# Reading a minibinder interface with a bacterial ABM domain

How does a small protein hold on to a surface that is part oily and part charged? The site on this bacterial ABM domain-containing protein combines helices bearing leucines, alanines and phenylalanines with an exposed loop and several acidic residues. A binder has to cover the nonpolar patches while leaving the polar groups with partners or with access to water.

Target sequence: MGWIEAVHLRAYSRLERDEAVSAFHQLTAPDHEKDLGGIELFRDIALDNDLCVCIHWRGEAPRRGKSNLGLQLAAAFSEFGQINYSVWTREGRVASKARSTHGKGAI

Starting binder, 72 residues: MRVELSPRAADRISDKLLPLIEEAVRRGDFSALPSRVPVVVRGRRRTYLVAYASVSEDEVEIFLIIPRRAAD

Here is the predicted structure of the unmutated complex.
């Protein structure tokens, strides 16, 4: 069903954190990455200088485990701090009960 | 090698940066390595990292340009 790359950044300082956020907002997903589902930025609620760029892919993970896009982003974002880069494929899923369903559309 | 700029990368290209990217294309910097690391583009006062995705053997798309930290 898909796989995820997580580029975790611990920025050197608040300045570098802010610069990383700014760089992310300049990013446009490449038009020619056919299996790319999206790229999101997350900020750690507790650790002010920790960010995660999460890349969502359709299809199967590559044999190397890391995409060229993920490697490019990790290398670029390493200018702002320390990188921990990991790749995830779904091992299982437990569906939540129908929270996204029927009664919430009007409310 | 043909280099395509994403809309946001195109919006951030200054008159000073575009010639540097064109020179890097002429040097073969975008085709000399696998598309696993950004191309380093050196200007007079700044160095930039240019992240790209390969479209084909002869075309890349630049999707992010950031200034590199200054070496002191």
């Amino acid at each position: 069903m898909g796989w995820i790359e997580a580029v975790h950044l611990r920025a050197y300082s608040r300045l570098e954190r802010d610069e990383a956020v700014s760089a992310f907002h300049q990013l446009t997903a490449p038009d020619h990455e056919k299996d790319l589902g999206g790229i999101e930025l997350f900020r750690d609620i507790a650790l002010d200088n920790d960010l995660c760029v999460c890349i969502h892919w359709r299809g199967e993970a590559p044999r190397r485990g890391k995409s060229n896009l993920g490697l490019q982003l990790a290398a670029a974002f390493s200018e702002f701090g320390q990188i921990n880069y990991s790749v995830w494929t779904r091992e299982g899923r437990v569906a939540s009960k129908a929270r996204s369903t029927h009664g919430k559309g009007a409310i | 090698m043909r280099v395509e700029l994403s809309p946001r990368a195109a919006d951030r290209i200054s008159d000073k940066l575009l010639p540097l990217i064109e020179e890097a294309v002429r040097r073969g910097d975008f085709s000399a390595l696998p598309s696993r690391v950004p191309v380093v583009v050196r200007g007079r006062r700044r160095t930039y990292l240019v992240a790209y995705a390969s479209v084909s053997e002869d075309e890349v798309e630049i999707f992010l340009i950031i200034p590199r930290r200054a070496a002191d």

All structures and binding effects described here come from computer modelling, not from measurement. Each trial is made on the best design so far and compared with it.

## Trial 1: V37N

Binder V37 lies in a loop and hydrogen-bonds to target Q72 through its backbone. What happens when its side chain becomes a polar asparagine?

Result: V37N is predicted to boost binding and is kept. N37 makes the same backbone bond, and nearby binder S35 gains one to target N68. The benefit may come from how the loop sits, since the new side chain makes no evident contact itself.

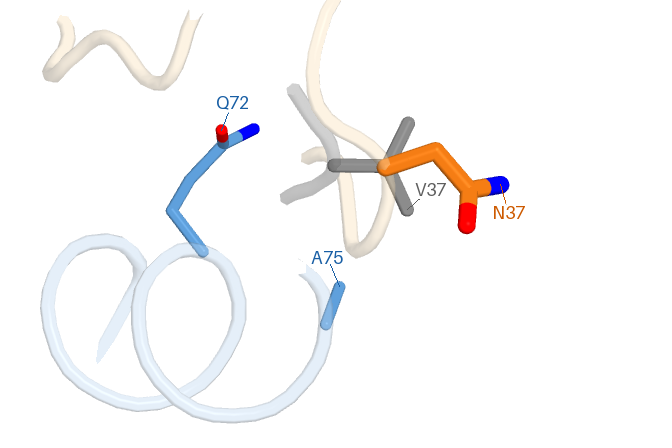
V37N near target Q72 and A75, with the old side chain gray, the new one orange and target residues blue. The close-ups each come from a single predicted structure, whose polar contacts are dashed; only those that persist from model to model count as bonds in the text.

## Trial 2: S6F/V50Y

Binder S6, in a loop, rests against target T28, while V50 in the third strand only grazes target Q72. How do two aromatic rings fare here?

Result: Predicted binding falls sharply, and the pair is dropped. The model cannot place this binder reliably, so there are no new contacts to interpret. Crowding is plausible, but neither substitution can be singled out.

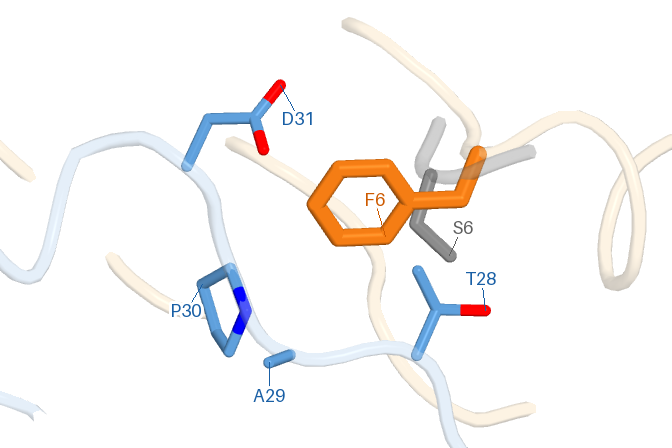
S6F with target T28, A29, P30 and D31.

## Trial 3: E4Y

Binder E4, in the first strand, has no lasting contact with the target, though it starts out near the likewise negative target D31. What does tyrosine do in its place?

Result: The substitution is predicted to boost binding, and it joins the design. Y4 hydrogen-bonds to D31 and lies against both D31 and target H32, while contacts around the binder's first helix rearrange. Trading a possible repulsion for a hydrogen bond donor on a broad ring probably suits this loop.

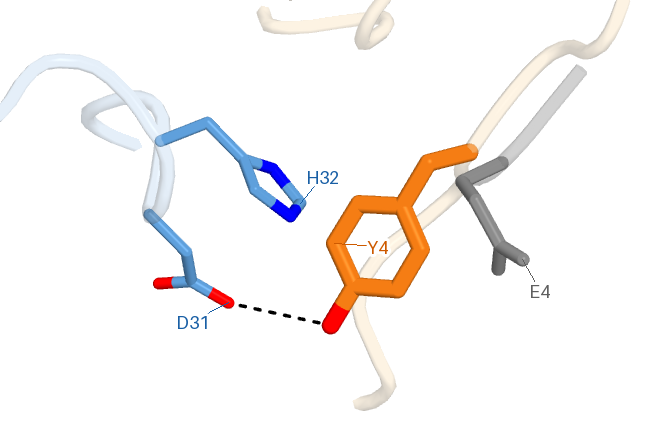
E4Y beside target D31 and H32.

## Trial 4: A53V

Binder A53, in the third strand, touches target P30. What follows from adding two methyl groups?

Result: Modelled binding improves, so V53 stays. It retains P30 and also reaches target L69, although binder S54 loses a backbone bond to target N68. Valine favors strands and probably fills spare room between these two nonpolar residues.

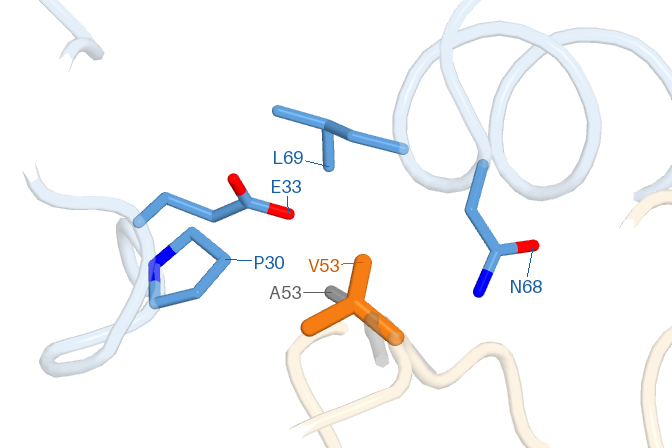
A53V among target P30, E33, N68 and L69.

## Trial 5: A51V

Two positions back along that strand, binder A51 sits against target Q72. How does the same substitution play out here?

Result: A51V is predicted to diminish binding greatly, and alanine is retained. V51 still touches Q72 and adds no partner. Farther off, binder Y4 loses target D31 and binder A9 loses target T28, while the loop at binder S35 and R36 gains contacts. This pattern suggests that the extra bulk shifts the binder's seating.

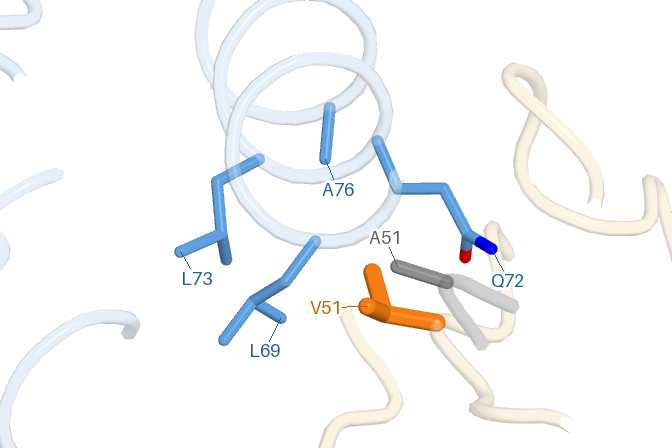
A51V with target L69, Q72, L73 and A76.

## Trial 6: T47R

Binder T47, also in the third strand, makes no consistent contact with the target. Does a long, positive side chain change anything?

Result: Stronger binding is predicted, and T47R is carried forward. R47 forms a salt bridge with target E79. Binder R68 also gains a salt bridge with target E19 and a contact with F80, while binder A51 loses touch with target Q72. Arginine likely supplies the reach and charge to engage this acidic end of the site.

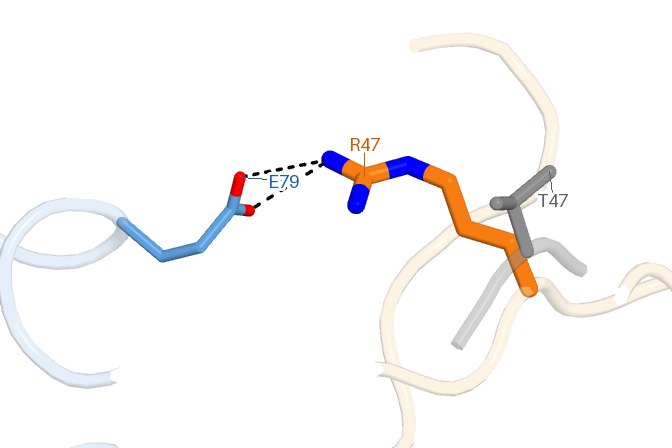
T47R and target E79.

## Trial 7: A9I/L49I

Binder A9, in the first helix, touches target T28, and binder L49, in the third strand, leans on target E79. What if both become isoleucine?

Result: Together they are predicted to boost binding, and both enter the best design so far. I9 stays on T28, while I49 meets target A76 as well as E79. New hydrogen bonds link binder R12 to target Q26 and binder R68 to the E79 backbone. Closer packing may explain the gain, but the credit cannot be divided.

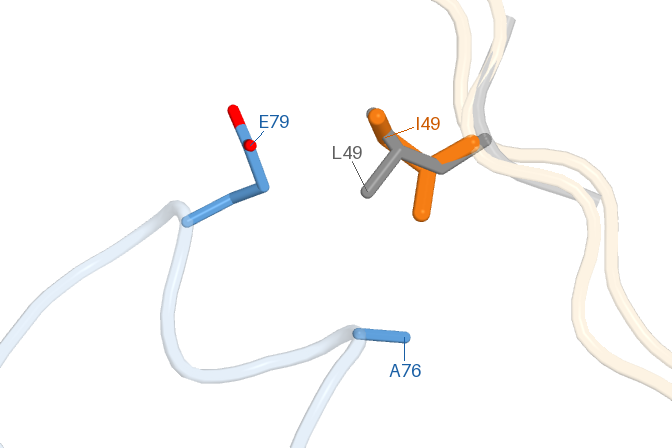
L49I next to target A76 and E79.

## Trial 8: R8K

Binder R8, in the first helix, hydrogen-bonds to the backbone of target H25. Lysine has the same charge but a smaller tip, so how does it compare?

Result: Predicted binding is about the same, and R8 remains. K8 loses the bond and only brushes target L27 and T28. The bond to H25 apparently contributes little, perhaps because water can replace it.

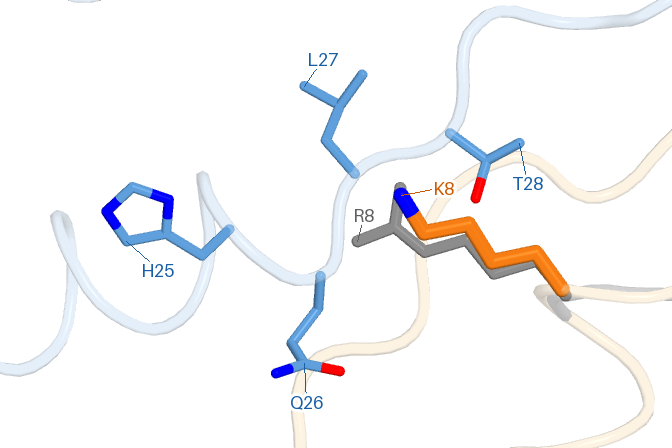
R8K alongside target H25, Q26, L27 and T28.

## Trial 9: I49V

Binder I49 lies against target A76 and E79. What is the effect of trimming one carbon?

Result: The model predicts no real change in binding, so I49 is left in place. V49 reaches the same two residues, suggesting that either branched side chain covers this patch adequately.

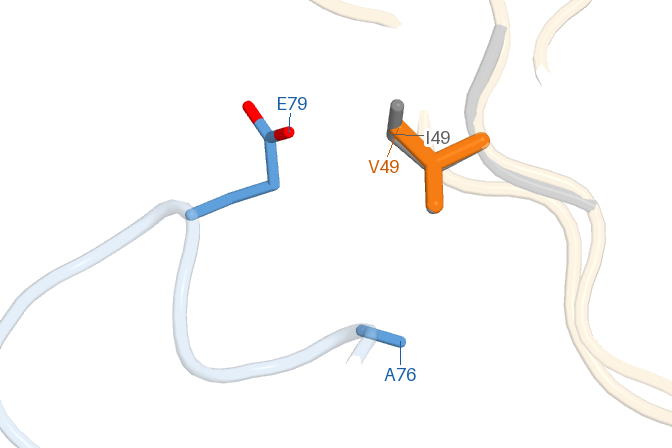
I49V with target A76 and E79.

## Trial 10: S35D

Binder S35, in a loop, has no stable target contact in the best design so far. What does a negative charge bring?

Result: S35D is predicted to leave binding essentially unchanged and is not adopted. D35 forms a salt bridge with target R64, while the backbone bond from binder S54 to target N68, which comes and goes between designs, is lost. The new ion pair may only repay the cost of drawing its charges away from water.

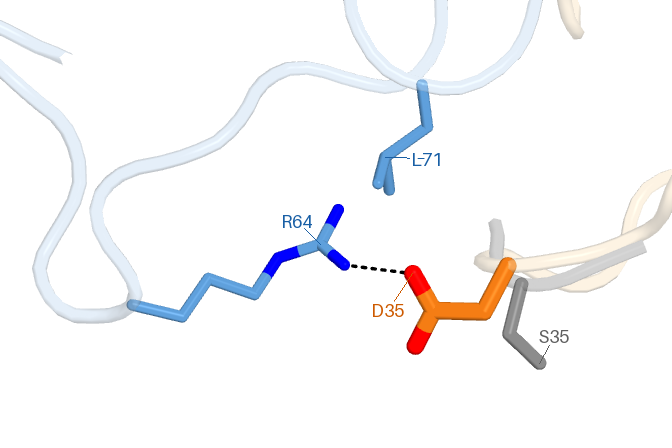
S35D near target R64 and L71.

## Trial 11: S6Y/F63M

Binder S6 now only skims target T28 and D31. Binder F63, in the fourth strand, nestles among target L27, P30, L69, Q72 and L73, and shares a backbone hydrogen bond with T28. What comes of adding a ring at one position and removing it at the other?

Result: The pair is predicted to diminish binding severely and is discarded. Y6 touches T28 and bonds to the D31 backbone. M63 keeps the backbone bond but packs only with P30 and L69, and binder Y4 loses target D31 and H32. Either substitution, or both, could be disturbing the fit.

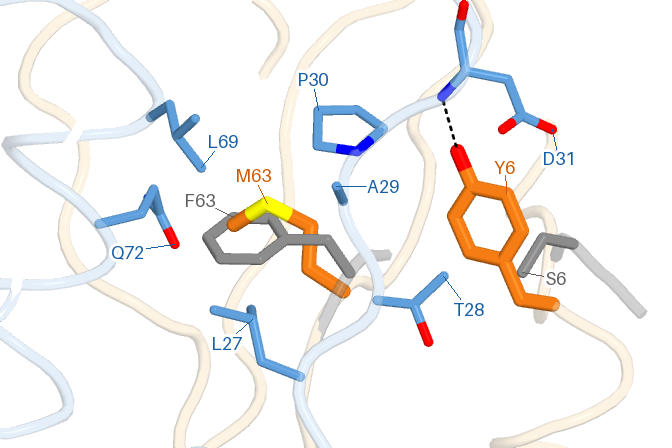
F63M and S6Y with target L27, T28, A29, P30, D31, L69 and Q72.

## Trial 12: F63T

Binder F63 spans the space between target P30 and the helix carrying L69 and L73. How does threonine, small and at home in strands, perform there?

Result: Binding is predicted to weaken, so F63 stays. T63 preserves the backbone bond to target T28, but its side chain reaches only P30. Binder Y4 and E61 also lose some contact with the target loop. Threonine probably leaves a hydrophobic hollow unfilled.

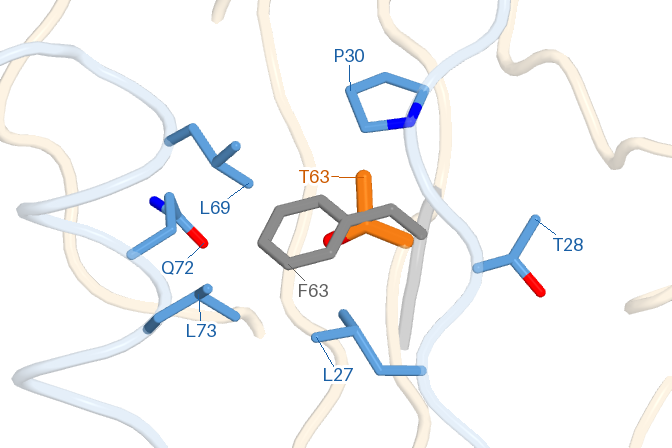
F63T among target L27, T28, P30, L69, Q72 and L73.

## Trial 13: E61L

Binder E61, in the fourth strand, lies against target P30 and D31. It hydrogen-bonds to the backbone of D31 and H32 and to the H32 side chain, yet its negative charge is close to that of D31. What happens with a nonpolar leucine?

Result: A large loss of binding is predicted, and E61L is set aside. L61 touches only P30, and binder Y4 loses its hold on D31 and H32. The hydrogen bonds seem to be worth more than relief from the repulsion.

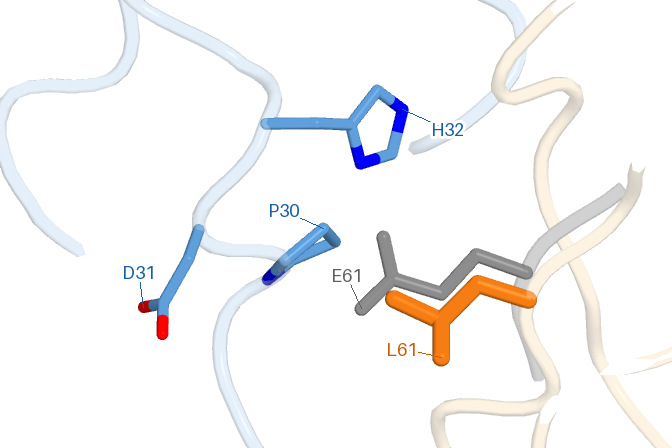
E61L beside target P30, D31 and H32.

## Trial 14: E61S

Serine is uncharged but can still form hydrogen bonds. How does it fare in place of binder E61 against target P30, D31 and H32?

Result: E61S is predicted to diminish binding, though less than leucine, and glutamate stays. S61 makes only glancing contact with P30 and H32, and binder Y4 again loses its partners. New contacts from binder P34 and S35 do not compensate. Serine is probably too short to reproduce the bonds.

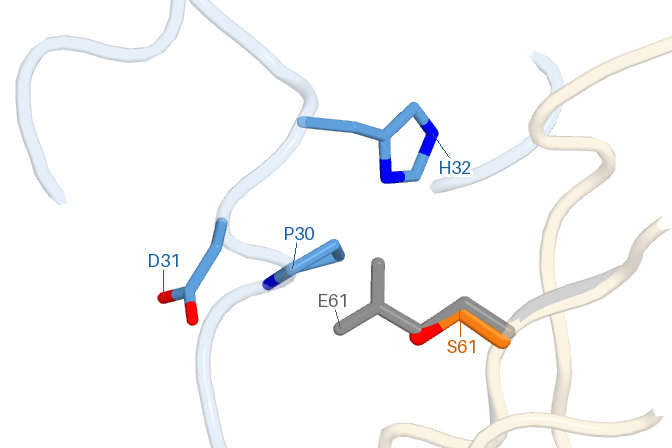
E61S with target P30, D31 and H32.

## Trial 15: L64F

Binder L64, in the fourth strand, touches target Q26, L27 and F77. What does a larger hydrophobic side chain do?

Result: Modelled binding holds roughly level, and L64 is retained. F64 keeps those neighbors and adds target A23, L73 and A76. The added contacts do not explain the flat outcome, though leucine may already bury the useful surface.

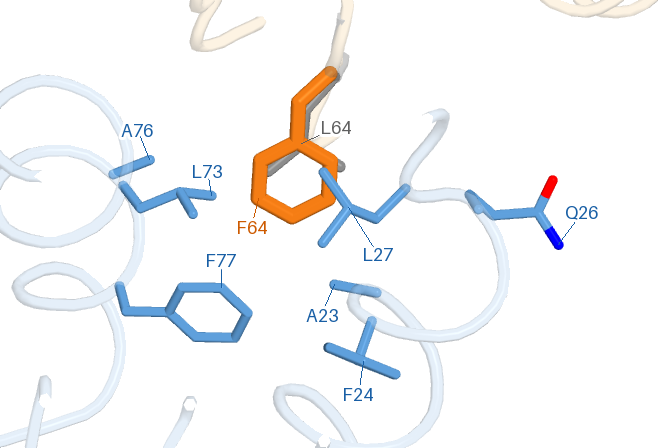
L64F among target A23, F24, Q26, L27, L73, A76 and F77.

## Trial 16: E61K

Binder E61 bonds to the target loop while sitting close to the negative D31. What does reversing its charge do?

Result: Predicted binding declines, and E61K is not kept. K61 does form a salt bridge with D31, but glutamate's hydrogen bonds vanish, along with the contacts of binder Y4. All three replacements share these losses, suggesting that E61 holds the loop where Y4 can meet it.

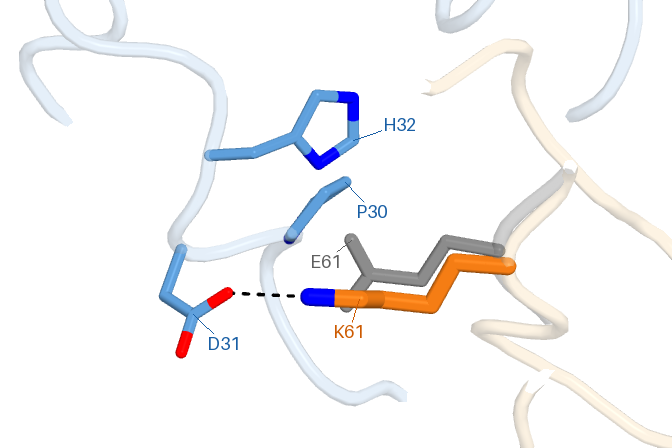
E61K near target P30, D31 and H32.

## Trial 17: F63M

The ring of binder F63 contacts target L27, P30, L69, Q72 and L73. How does flexible, nonpolar methionine behave when binder S6 is left alone?

Result: F63M by itself is predicted to diminish binding, so phenylalanine remains. M63 retains P30 and the backbone bond to target T28, while binder Y4 loses its contacts. Like threonine, methionine appears unable to fill the ring's space. The loss is smaller than with S6Y/F63M, implying that S6Y adds harm in that pair.

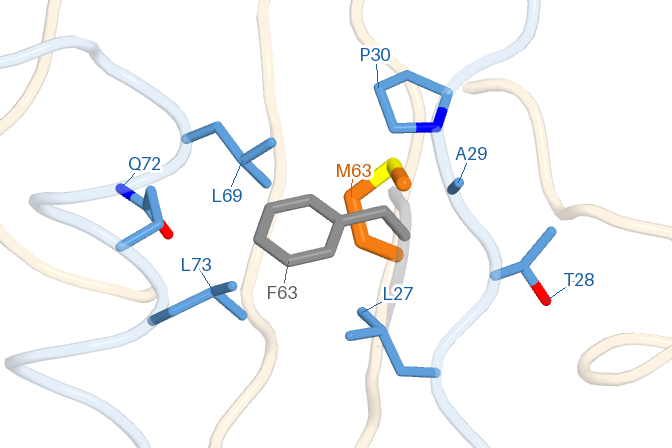
F63M with target L27, T28, A29, P30, L69, Q72 and L73.

## Trial 18: Y4F

Binder Y4 lies against target D31 and H32 and hydrogen-bonds to D31. What changes when only its hydroxyl is removed?

Result: The model predicts weaker binding, and tyrosine stays. F4 still touches H32 but loses D31 entirely. The hydroxyl therefore seems to be a real part of tyrosine's contribution.

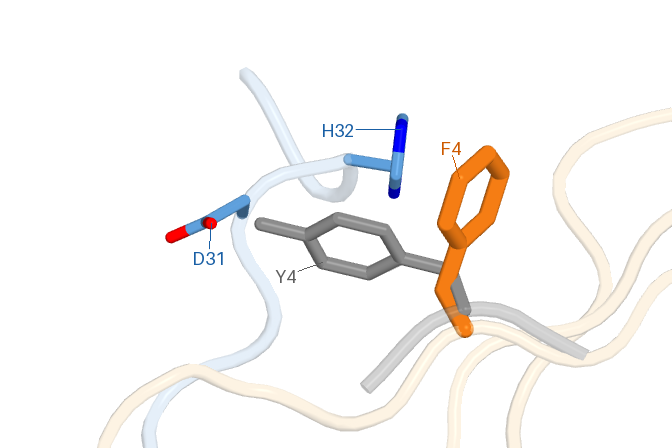
Y4F beside target D31 and H32.

## The final design

The best design overall comes from trial 7 and carries E4Y/A9I/V37N/T47R/L49I/A53V. It is predicted to bind far better than the starting design, and its interface is modelled with confidence.

Final sequence: MRVYLSPRIADRISDKLLPLIEEAVRRGDFSALPSRNPVVVRGRRRRYIVAYVSVSEDEVEIFLIIPRRAAD

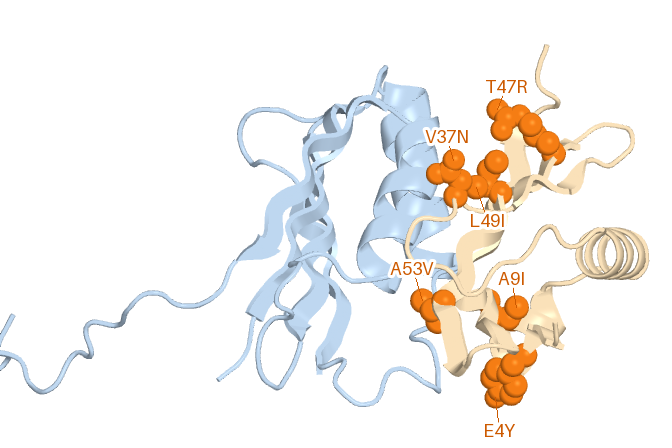
The whole final complex, with the target pale blue, the binder pale orange and side chains that differ from the start shown as orange spheres.

## What this target wants from a binder

The predictions favor a hydrophobic center, with an aromatic ring at binder position 63 among target L27, P30, L69 and L73, and valine at 53 against P30 and L69. Leucine or phenylalanine serves at binder 64, and isoleucine or valine at 49. Isoleucine at 9 is supported only together with L49I.

At the target's D31 and H32, they favor well-placed hydrogen bonds from binder Y4 and E61, even at the price of neighboring like charges. Near target E19 and E79, they favor long positive side chains, supplied by binder R47 and R68. Asparagine is preferred to valine at binder 37, in the loop beside target Q72.

The predictions argue against enlarging binder A51 to valine, removing the ring of F63, replacing E61 or removing the hydroxyl of Y4. Aromatic residues at binder 6 also look risky, although they appear only in paired substitutions. An extra salt bridge or wider contact does not guarantee a predicted gain, especially when it costs the hydrogen bonds to the target loop.